Side-chain requirements of a minibinder against Campylobacter excinuclease ABC subunit A

A surface that mixes exposed hydrophobic groups with charged side chains poses a double problem: a binder must cover the former without burying the latter away from water or a polar partner. The site examined here, on excinuclease ABC subunit A from an unclassified Campylobacter, was of this kind.

The target sequence, possibly a single domain, was: MKKFLSIVAALAVCANFAFAKNEVKKFSISKALSDPAVKSVLDPSVKLSFGKKGGGKKITGLISSNKKANKVGKSEEEACFRAFASAMISFQERAKREGGNKAVNLSSYYYKHEFVSDKEFECGIGNIMVGVTFRGYIAK

The starting 90-residue minibinder was: NDFEDVLEELYEELFLLFPDDEEAEAFMRQFMQSFRRFRAAARRSGLDRFLSEEELLRIFFIAFASRFFDQQFDEALRRRRRRRRRRRRR

Backbone model:
């Protein structure tokens, strides 16, 4: 108990107390998919296609995924790549449950703002956390 | 009231990042439950003589949120590593 409280008190001196409004930035999809940490958590058996890309027959309606990641102690890019990976895992898990083999037309939908791109995704940058929202379909 | 203002700021950050996310509300409920225990311990140890409730709230939120989201990612990584190891050992 006392050791934990002492550690927390030391963190108070170093903490950034300002909670600014979120800033939305764009990040490379190809760089995120190539990142070693992202690659290590994704299932290569379920294909991911972004923007207007992606074939096959859609077997679901439009699906959304909202995911967050810790920014403390990370660059914005590292944090946003983790949030991106979490969203992609969500689509890959859904594809398996639905009997599909891919997620298609994946597009950013952060704070209900649609951003359709096969090259970049949007990520909201806060002081402590980052977030992404994706929409897309499961296909076979 | 400064405590309520800070709590509103934390709540807004979650909702600005993740609007309409029921997960954010569940997270805040878990957070507040844990924070009450932390605050009680801080009062028993006398830490509240050096830090305001607002400072305790901010500090604990940073620690709690950072840990919560890192743990989610680390578990995903461990799951993938376990599956790859099982395939190699067949």
């Amino acid at each position: 108990m006392k050791k934990f409280l002492s550690i927390v008190a030391a963190l108070a001196v170093c903490a950034n107390f300002a909670f600014a409004k979120n800033e939305v930035k764009k990040f490379s999809i190809s760089k995120a998919l190539s990142d070693p940490a992202v690659k290590s958590v994704l299932d290569p058996s379920v294909k991911l296609s972004f923007g207007k890309k992606g074939g096959g027959k859609k077997i679901t309606g439009l699906i959304s995924s909202n995911k967050k990641a810790n920014k403390v102690g990370k660059s914005e890019e590292e944090a946003c790549f983790r949030a991106f990976a979490s969203a992609m895992i969500s689509f890959q898990e859904r594809a398996k449950r639905e009997g599909g083999n891919k997620a298609v037309n994946l597009s950013s939908y952060y704070y209900k703002h649609e951003f359709v791109s096969d090259k970049e995704f949007e990520c909201g940058i806060g002081n402590i956390m980052v977030g992404v929202t994706f929409r897309g379909y499961i296909a076979k | 009231n400064d405590f309520e203002d800070v709590l509103e700021e934390l709540y807004e950050e979650l909702f600005l990042l993740f609007p309409d996310d029921e997960e954010a509300e569940a997270f805040m409920r878990q957070f507040m439950q844990s924070f009450r225990r932390f605050r009680a311990a801080a009062r028993r140890s006398g830490l509240d003589r050096f830090l305001s409730e607002e400072e305790l709230l901010r500090i604990f939120f940073i620690a709690f949120a950072s840990r919560f989201f890192d743990q989610q990612f680390d578990e995903a990584l461990r799951r993938r590593r376990r599956r790859r190891r099982r395939r190699r050992r067949r």

All structures were computed, and every verdict on binding came from a predicted score for the interface rather than from measurement.

In the starting model, the binder's first helix and the following loop lay against target residues Ile128 to Gly131, while its third helix ran past target Asn70, Arg82 and Val41. A script chose the swaps, making each variant from the best design so far, termed the parent.

1. S66N was predicted to impair binding. In the parent, Ser66 of the third helix formed a hydrogen bond with target Asn70. Asparagine can also form such bonds, but its longer side chain may not have suited the spacing. The variant could not be placed reliably on the target, so this remained an inference.

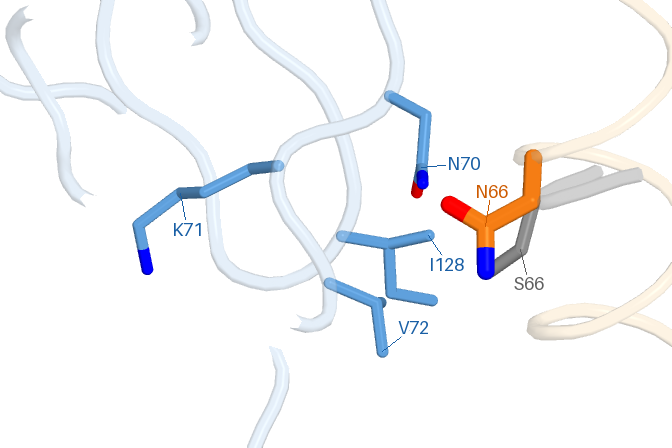
S66N laid onto the parent's pose, with the old side chain gray, the new one orange, and target Asn70, Lys71, Val72 and Ile128 blue. These views use one predicted model apiece and draw its polar contacts as dashes; some don't hold up in repeat predictions, and the text doesn't count them.

2. F60Y+S66F was far inferior by the score. Binder Phe60, in the third helix, had no steady target contact, whereas the swap at position 66 replaced a hydrogen-bonding hydroxyl with a bulky ring. The latter seemed the likelier cause, but the swaps were not separated and no dependable pose emerged.

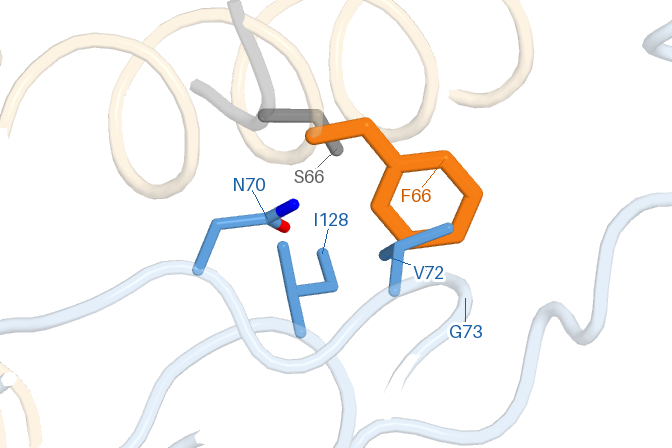
S66F laid onto the parent's pose, near target Asn70, Val72 and Ile128.

3. For S66F+F73Y, the predicted effect was strongly negative. Phe73, in the binder's third helix, had rested against target Ala37, Val41 and Arg82, where an added hydroxyl might be poorly accommodated. The pose was uncertain, however, and the ring at position 66, shared with the previous variant, could have accounted for the loss.

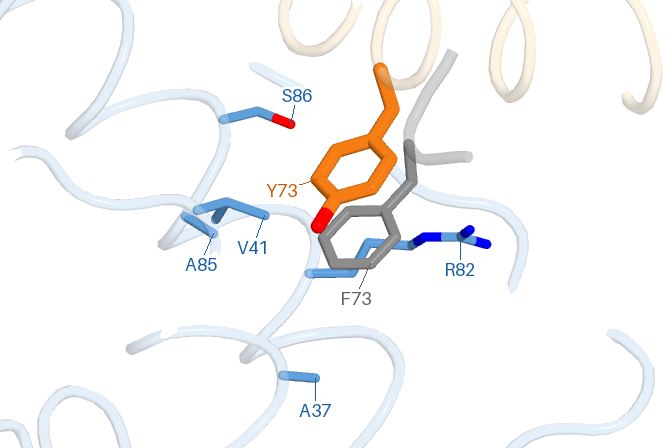
F73Y among target Ala37, Val41, Arg82, Ala85 and Ser86.

4. S66E was expected to reduce affinity. Although target Lys74 lay nearby, exchanging the binder's serine for a carboxylate brought no net benefit, and the model found no reliable arrangement. Glutamate may have been too long to preserve the hydrogen bond to target Asn70.

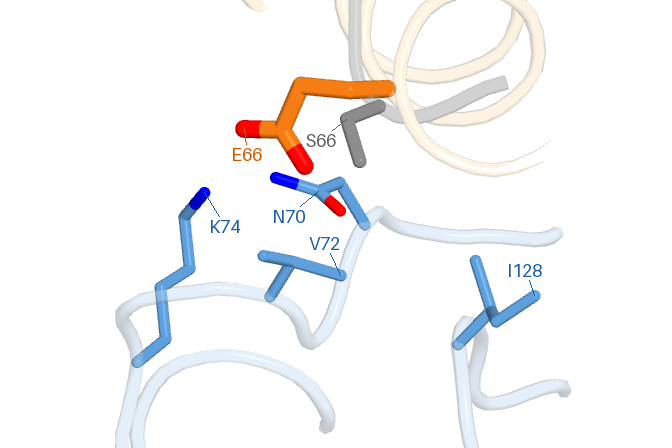
S66E laid onto the parent's pose, beside target Asn70, Val72 and Lys74.

5. E9P+L14F+L16V+F73N was much less likely to bind, by the model. Binder Glu9 and Leu16 had only grazed the target, while Leu14 lay against target Met129. Proline could have disrupted the first helix, and asparagine removed the ring that covered target Val41. Without a trustworthy pose or separate tests, no single swap could be blamed.

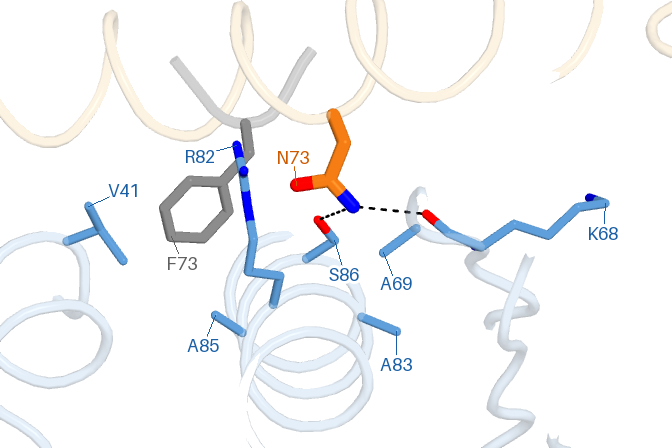
F73N with target Val41, Ala69, Arg82 and Ser86.

6. F69T alone was predicted to impair binding severely. From the third helix, Phe69 had spanned target Lys68, Ala69, Asn70 and Met129. The variant had no credible pose, probably because a small, branched threonine could not cover the surface that the ring had buried.

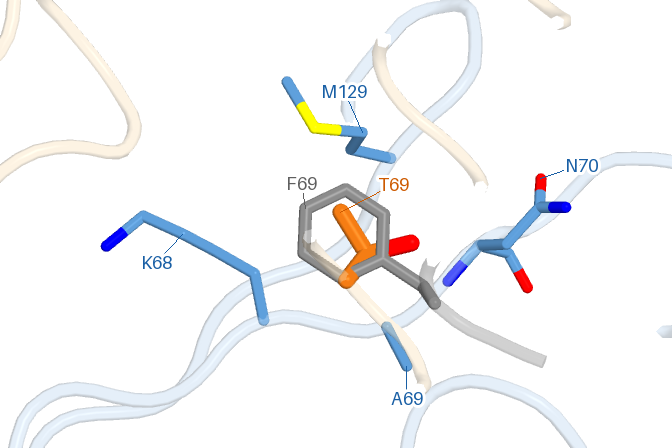
F69T facing target Lys68, Ala69, Asn70 and Met129.

7. The predicted effect of F61Y was negative. Phe61, also in the third helix, had made a nonpolar contact with target Ile128. A hydroxyl there may have lost its water without finding a partner, although the variant's placement was too uncertain to confirm this.

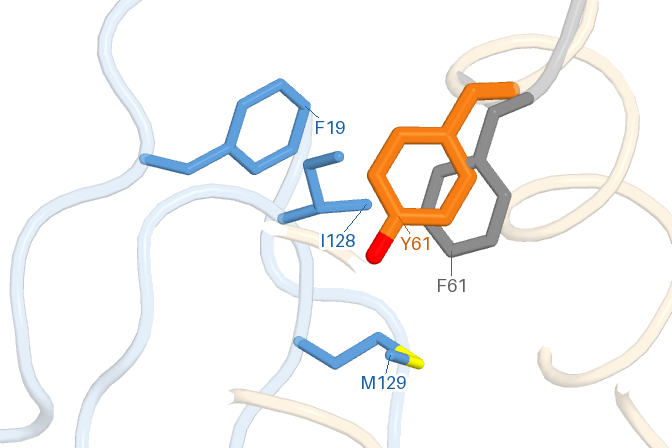
F61Y laid onto the parent's pose, near target Phe19, Ile128 and Met129.

8. L77A was expected to enhance affinity greatly, and the variant became the parent. Leu77 of the third helix had pressed against target Ser40 and Val41, which alanine scarcely reached. The pose shifted, leaving the binder's loop with Phe18 against target Asn66 and Leu17 just brushing target Tyr111. Lost contact would not itself explain a gain, but removing bulk may have let the helix settle more favorably.

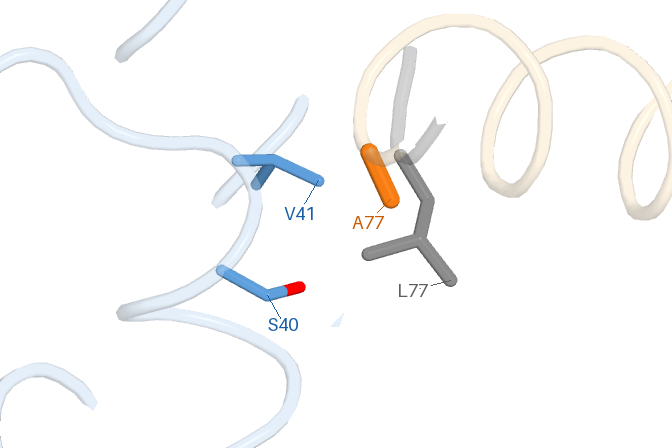
L77A opposite target Ser40 and Val41.

9. L17Q+E55I+A63K+D70R proved far inferior by the score. Of the binder residues replaced, only Asp70 in the third helix had been closely engaged, hydrogen bonding to target Asn70 and forming salt bridges with target Lys74 and Arg82. Arginine would be expected to repel that basic pair, but the other swaps and the lack of a reliable pose left the cause open.

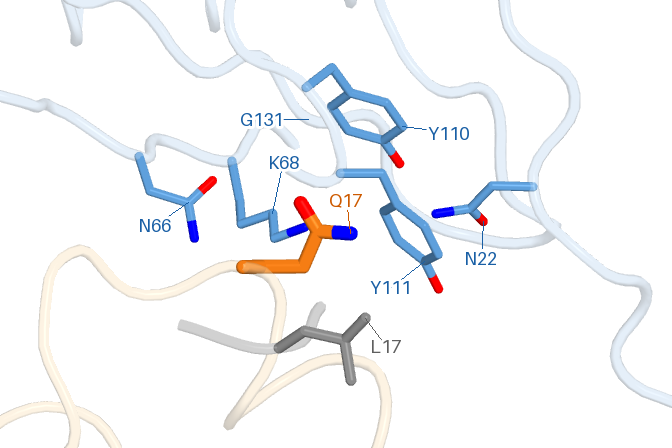
L17Q laid onto the parent's pose, with target Asn22, Tyr110 and Tyr111.

10. With L10N+F60L+F69E+D70Y, binding was much less likely, by the model. Binder Leu10 and Phe60 made no steady target contact, though they may have supported the fold. The other swaps removed both the ring over target Met129 and the charge paired with target Lys74 and Arg82. Either loss was a plausible cause, and no pose could be assigned with confidence.

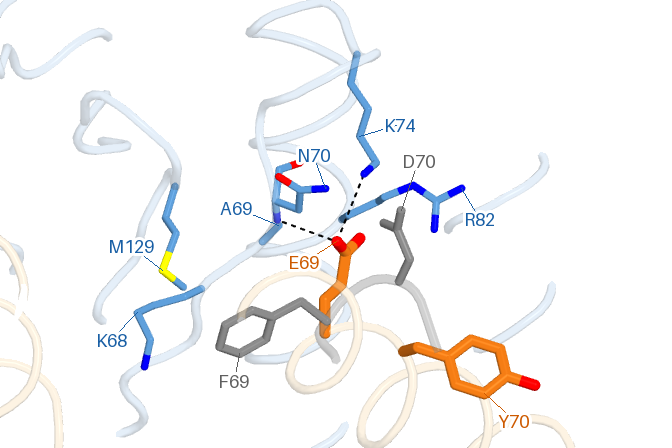
F69E+D70Y beside target Lys68, Asn70, Lys74, Arg82 and Met129.

11. F18T left predicted binding essentially unchanged and was not retained. Threonine preserved this loop position's contact with target Asn66 and added packing and a hydrogen bond to target Lys68, which binder Leu14 also reached in the shifted pose. These gains may have offset the loss of the ring.

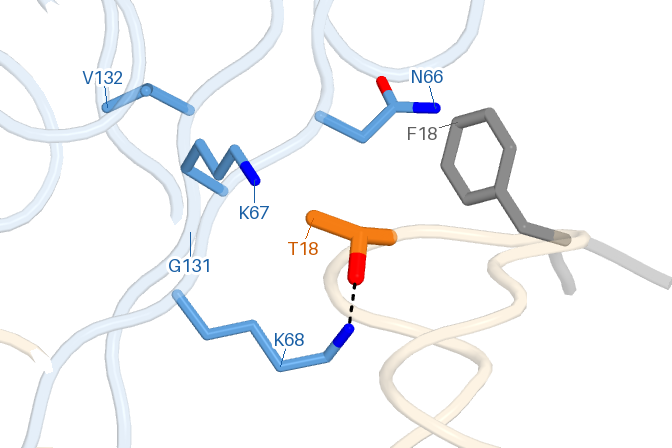
F18T with the parent laid onto the new pose, near target Asn66, Lys67 and Lys68.

12. L16P+F73Y was expected to reduce affinity. In the binder's loop, Pro16 settled against target Tyr111, but Tyr73 kept only target Arg82, giving up Ala37 and Val41. As the pose moved, binder Asp74 gained a salt bridge to target Arg82, while binder Glu13 lost its hydrogen bonds to the target backbone at Asn127 and Ile128. The tyrosine may have disfavored the nonpolar patch, but its effect was not isolated.

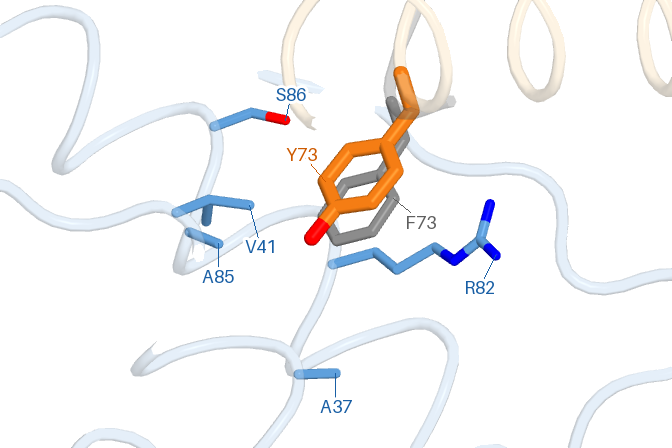
F73Y with target Ala37, Val41 and Arg82.

13. L16P+L17P+P19E+R80A was superior by the score, and all four swaps were carried forward. In a shifted pose, binder Pro16 lay against target Asn66, Tyr110 and Gly131, with its backbone hydrogen bonded to target Lys68, while Pro17 made only glancing contact. Glu19, replacing an unengaged proline, formed a salt bridge with target Lys67 and a hydrogen bond to the backbone of target Asn66. In the third helix, Ala80 retained contact with target Val41 but lost the arginine's bond to the target backbone at Leu42. Binder Arg83 and Arg87 now paired with target Asp43, although binder Glu13 again lost its hydrogen bonds. A stiffer loop and better charge pairing were plausible explanations for the combined gain.

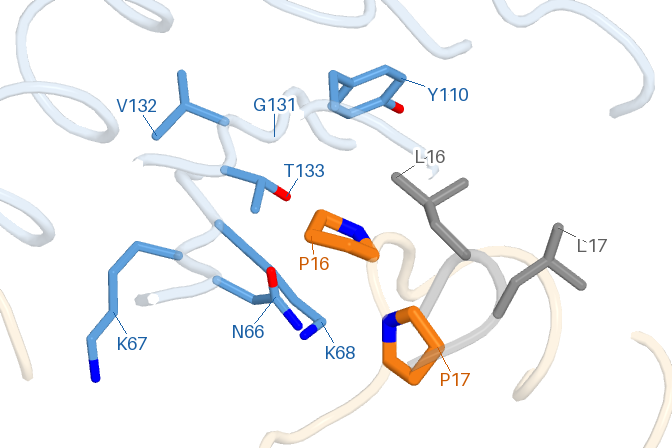
L16P+L17P alongside target Asn66, Lys68, Tyr110 and Gly131.

14. S66V had a strongly negative predicted effect. Valine exchanged the serine's hydrogen bond to target Asn70 for packing against target Asn70 and Val72. Elsewhere, binder Phe15 lost contact with target Gly126, and binder Glu19 gained a hydrogen bond to target Ser65. In this pose, the added nonpolar contact apparently did not repay the losses.

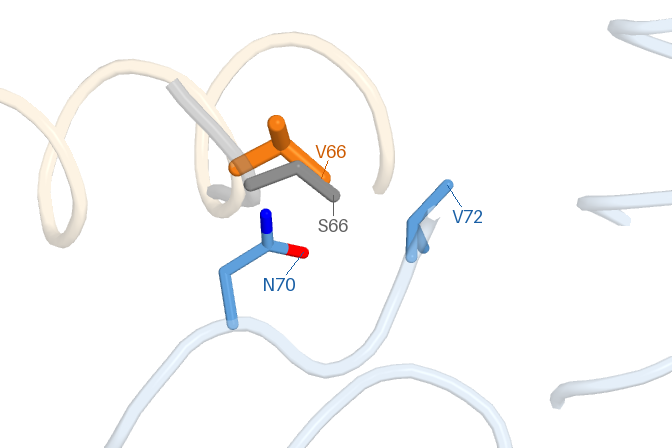
S66V next to target Asn70 and Val72.

15. R84S was neutral by the score, so the parent was kept. Arg84, late in the third helix, had only skimmed target Lys39, Ser40 and Leu42, and serine made no lasting contact. Binder Pro17 and Phe69 gained contacts without evident benefit. The arginine appeared to contribute little in this arrangement.

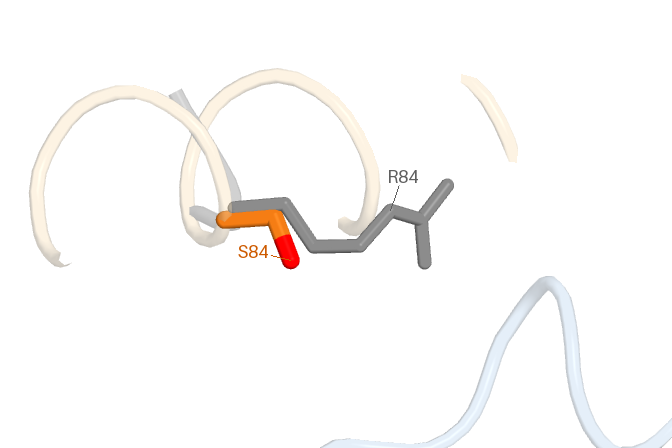
R84S with the parent laid onto the new pose and no target residue close enough to draw.

16. E23D+S66V was predicted to improve binding and became the parent. Glu23 of the second helix had no steady partner, whereas the shorter Asp23 formed a salt bridge with target Lys67. Binder Val66 again met target Asn70 and Val72. The pose shifted, and the backbone of binder Leu14 gained hydrogen bonds to the backbone of target Asn127 and Ile128, while its packing against target Met129 and the bond from binder Pro16 to target Lys68 were lost. Because this variant differed from variant 14 only by E23D, that swap accounted for the reversal, perhaps by favoring the new pose. Whether Asp23 would help without Val66 was not tested.

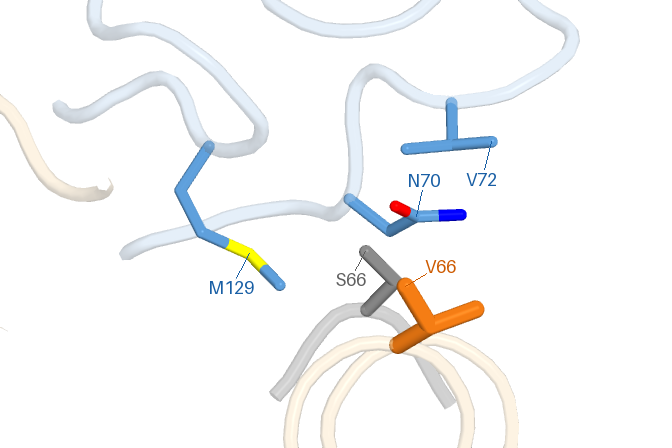
S66V with target Asn70, Val72 and Met129.

17. L14N+F73Y was less likely to bind, by the model. Asn14, in the first helix, stayed against target Ile128 and hydrogen bonded to target Asn127. Binder Tyr73 once more lost target Ala37 and Val41, and binder Glu22 and Asp23 lost their salt bridges to target Lys67. New packing along the third helix, including Ala77 against target Val41, evidently did not compensate.

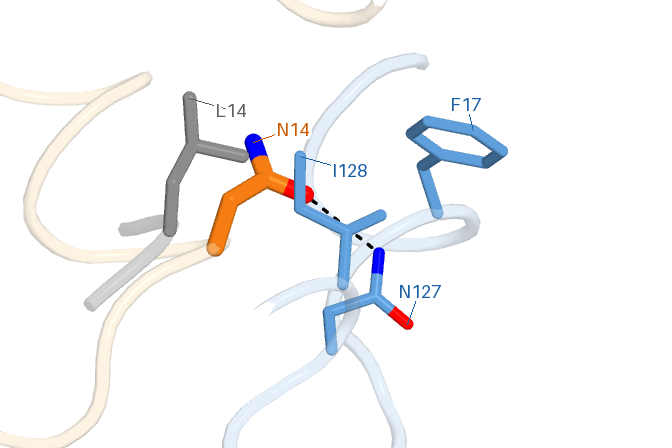
L14N near target Phe17, Asn127 and Ile128.

18. L14N on its own was inferior by the score. Asparagine kept the leucine's backbone bonds to target Asn127, Ile128 and Met129 and added a side-chain bond to Asn127, but binder Glu13 lost its backbone bond to that same residue. This near-even exchange did not clearly explain the decline, which may have reflected the cost of placing an amide against nonpolar target Ile128. It also showed that F73Y was not needed to explain the preceding loss.

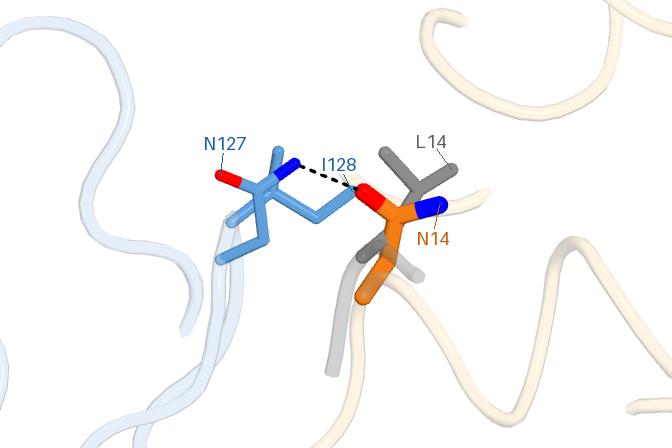
L14N with the parent laid onto the new pose, beside target Asn127 and Ile128.

The best design overall was variant 16, which carried L16P+L17P+P19E+E23D+S66V+L77A+R80A. It was far superior to the starting design by the score, and its interface was predicted with confidence.

Its sequence was: NDFEDVLEELYEELFPPFEDDEDAEAFMRQFMQSFRRFRAAARRSGLDRFLSEEELLRIFFIAFAVRFFDQQFDEAARRARRRRRRRRRR

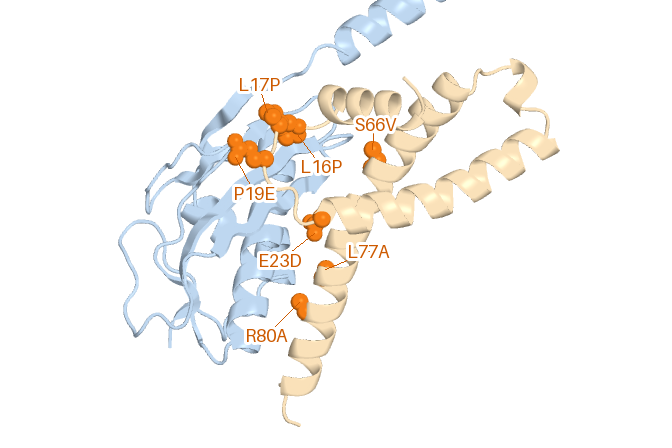
The whole final complex, with the target pale blue, the binder pale orange and the side chains that differ from the start as orange spheres.

Taken together, the predictions favored a third helix with Phe69 over target Lys68, Ala69 and Met129, Phe73 over target Ala37, Val41 and Arg82, and acidic Asp70 paired with target Lys74 and Arg82. The evidence was direct for Phe69, whereas positions 70 and 73 were changed only in combination. Small side chains were favored opposite target Ser40 and Val41, clearly at binder position 77 and possibly at 80, with binder Arg83 and Arg87 reaching target Asp43. At the other end of the interface, the preferred binder had leucine at position 14, with backbone bonds to target residues 127 to 129, and prolines at 16 and 17. Acidic residues at binder positions 19 and 21 to 23 met target Lys112, Lys68 and Lys67.

The predictions disfavored the more polar replacements tried at binder positions 14, 61 and 69, the bulk of leucine at 77, and every combination that removed Asp70 or Phe73. Binder position 66 depended on context: serine was preferred to each single replacement tried, and valine was accepted only together with Asp23 and a shifted pose.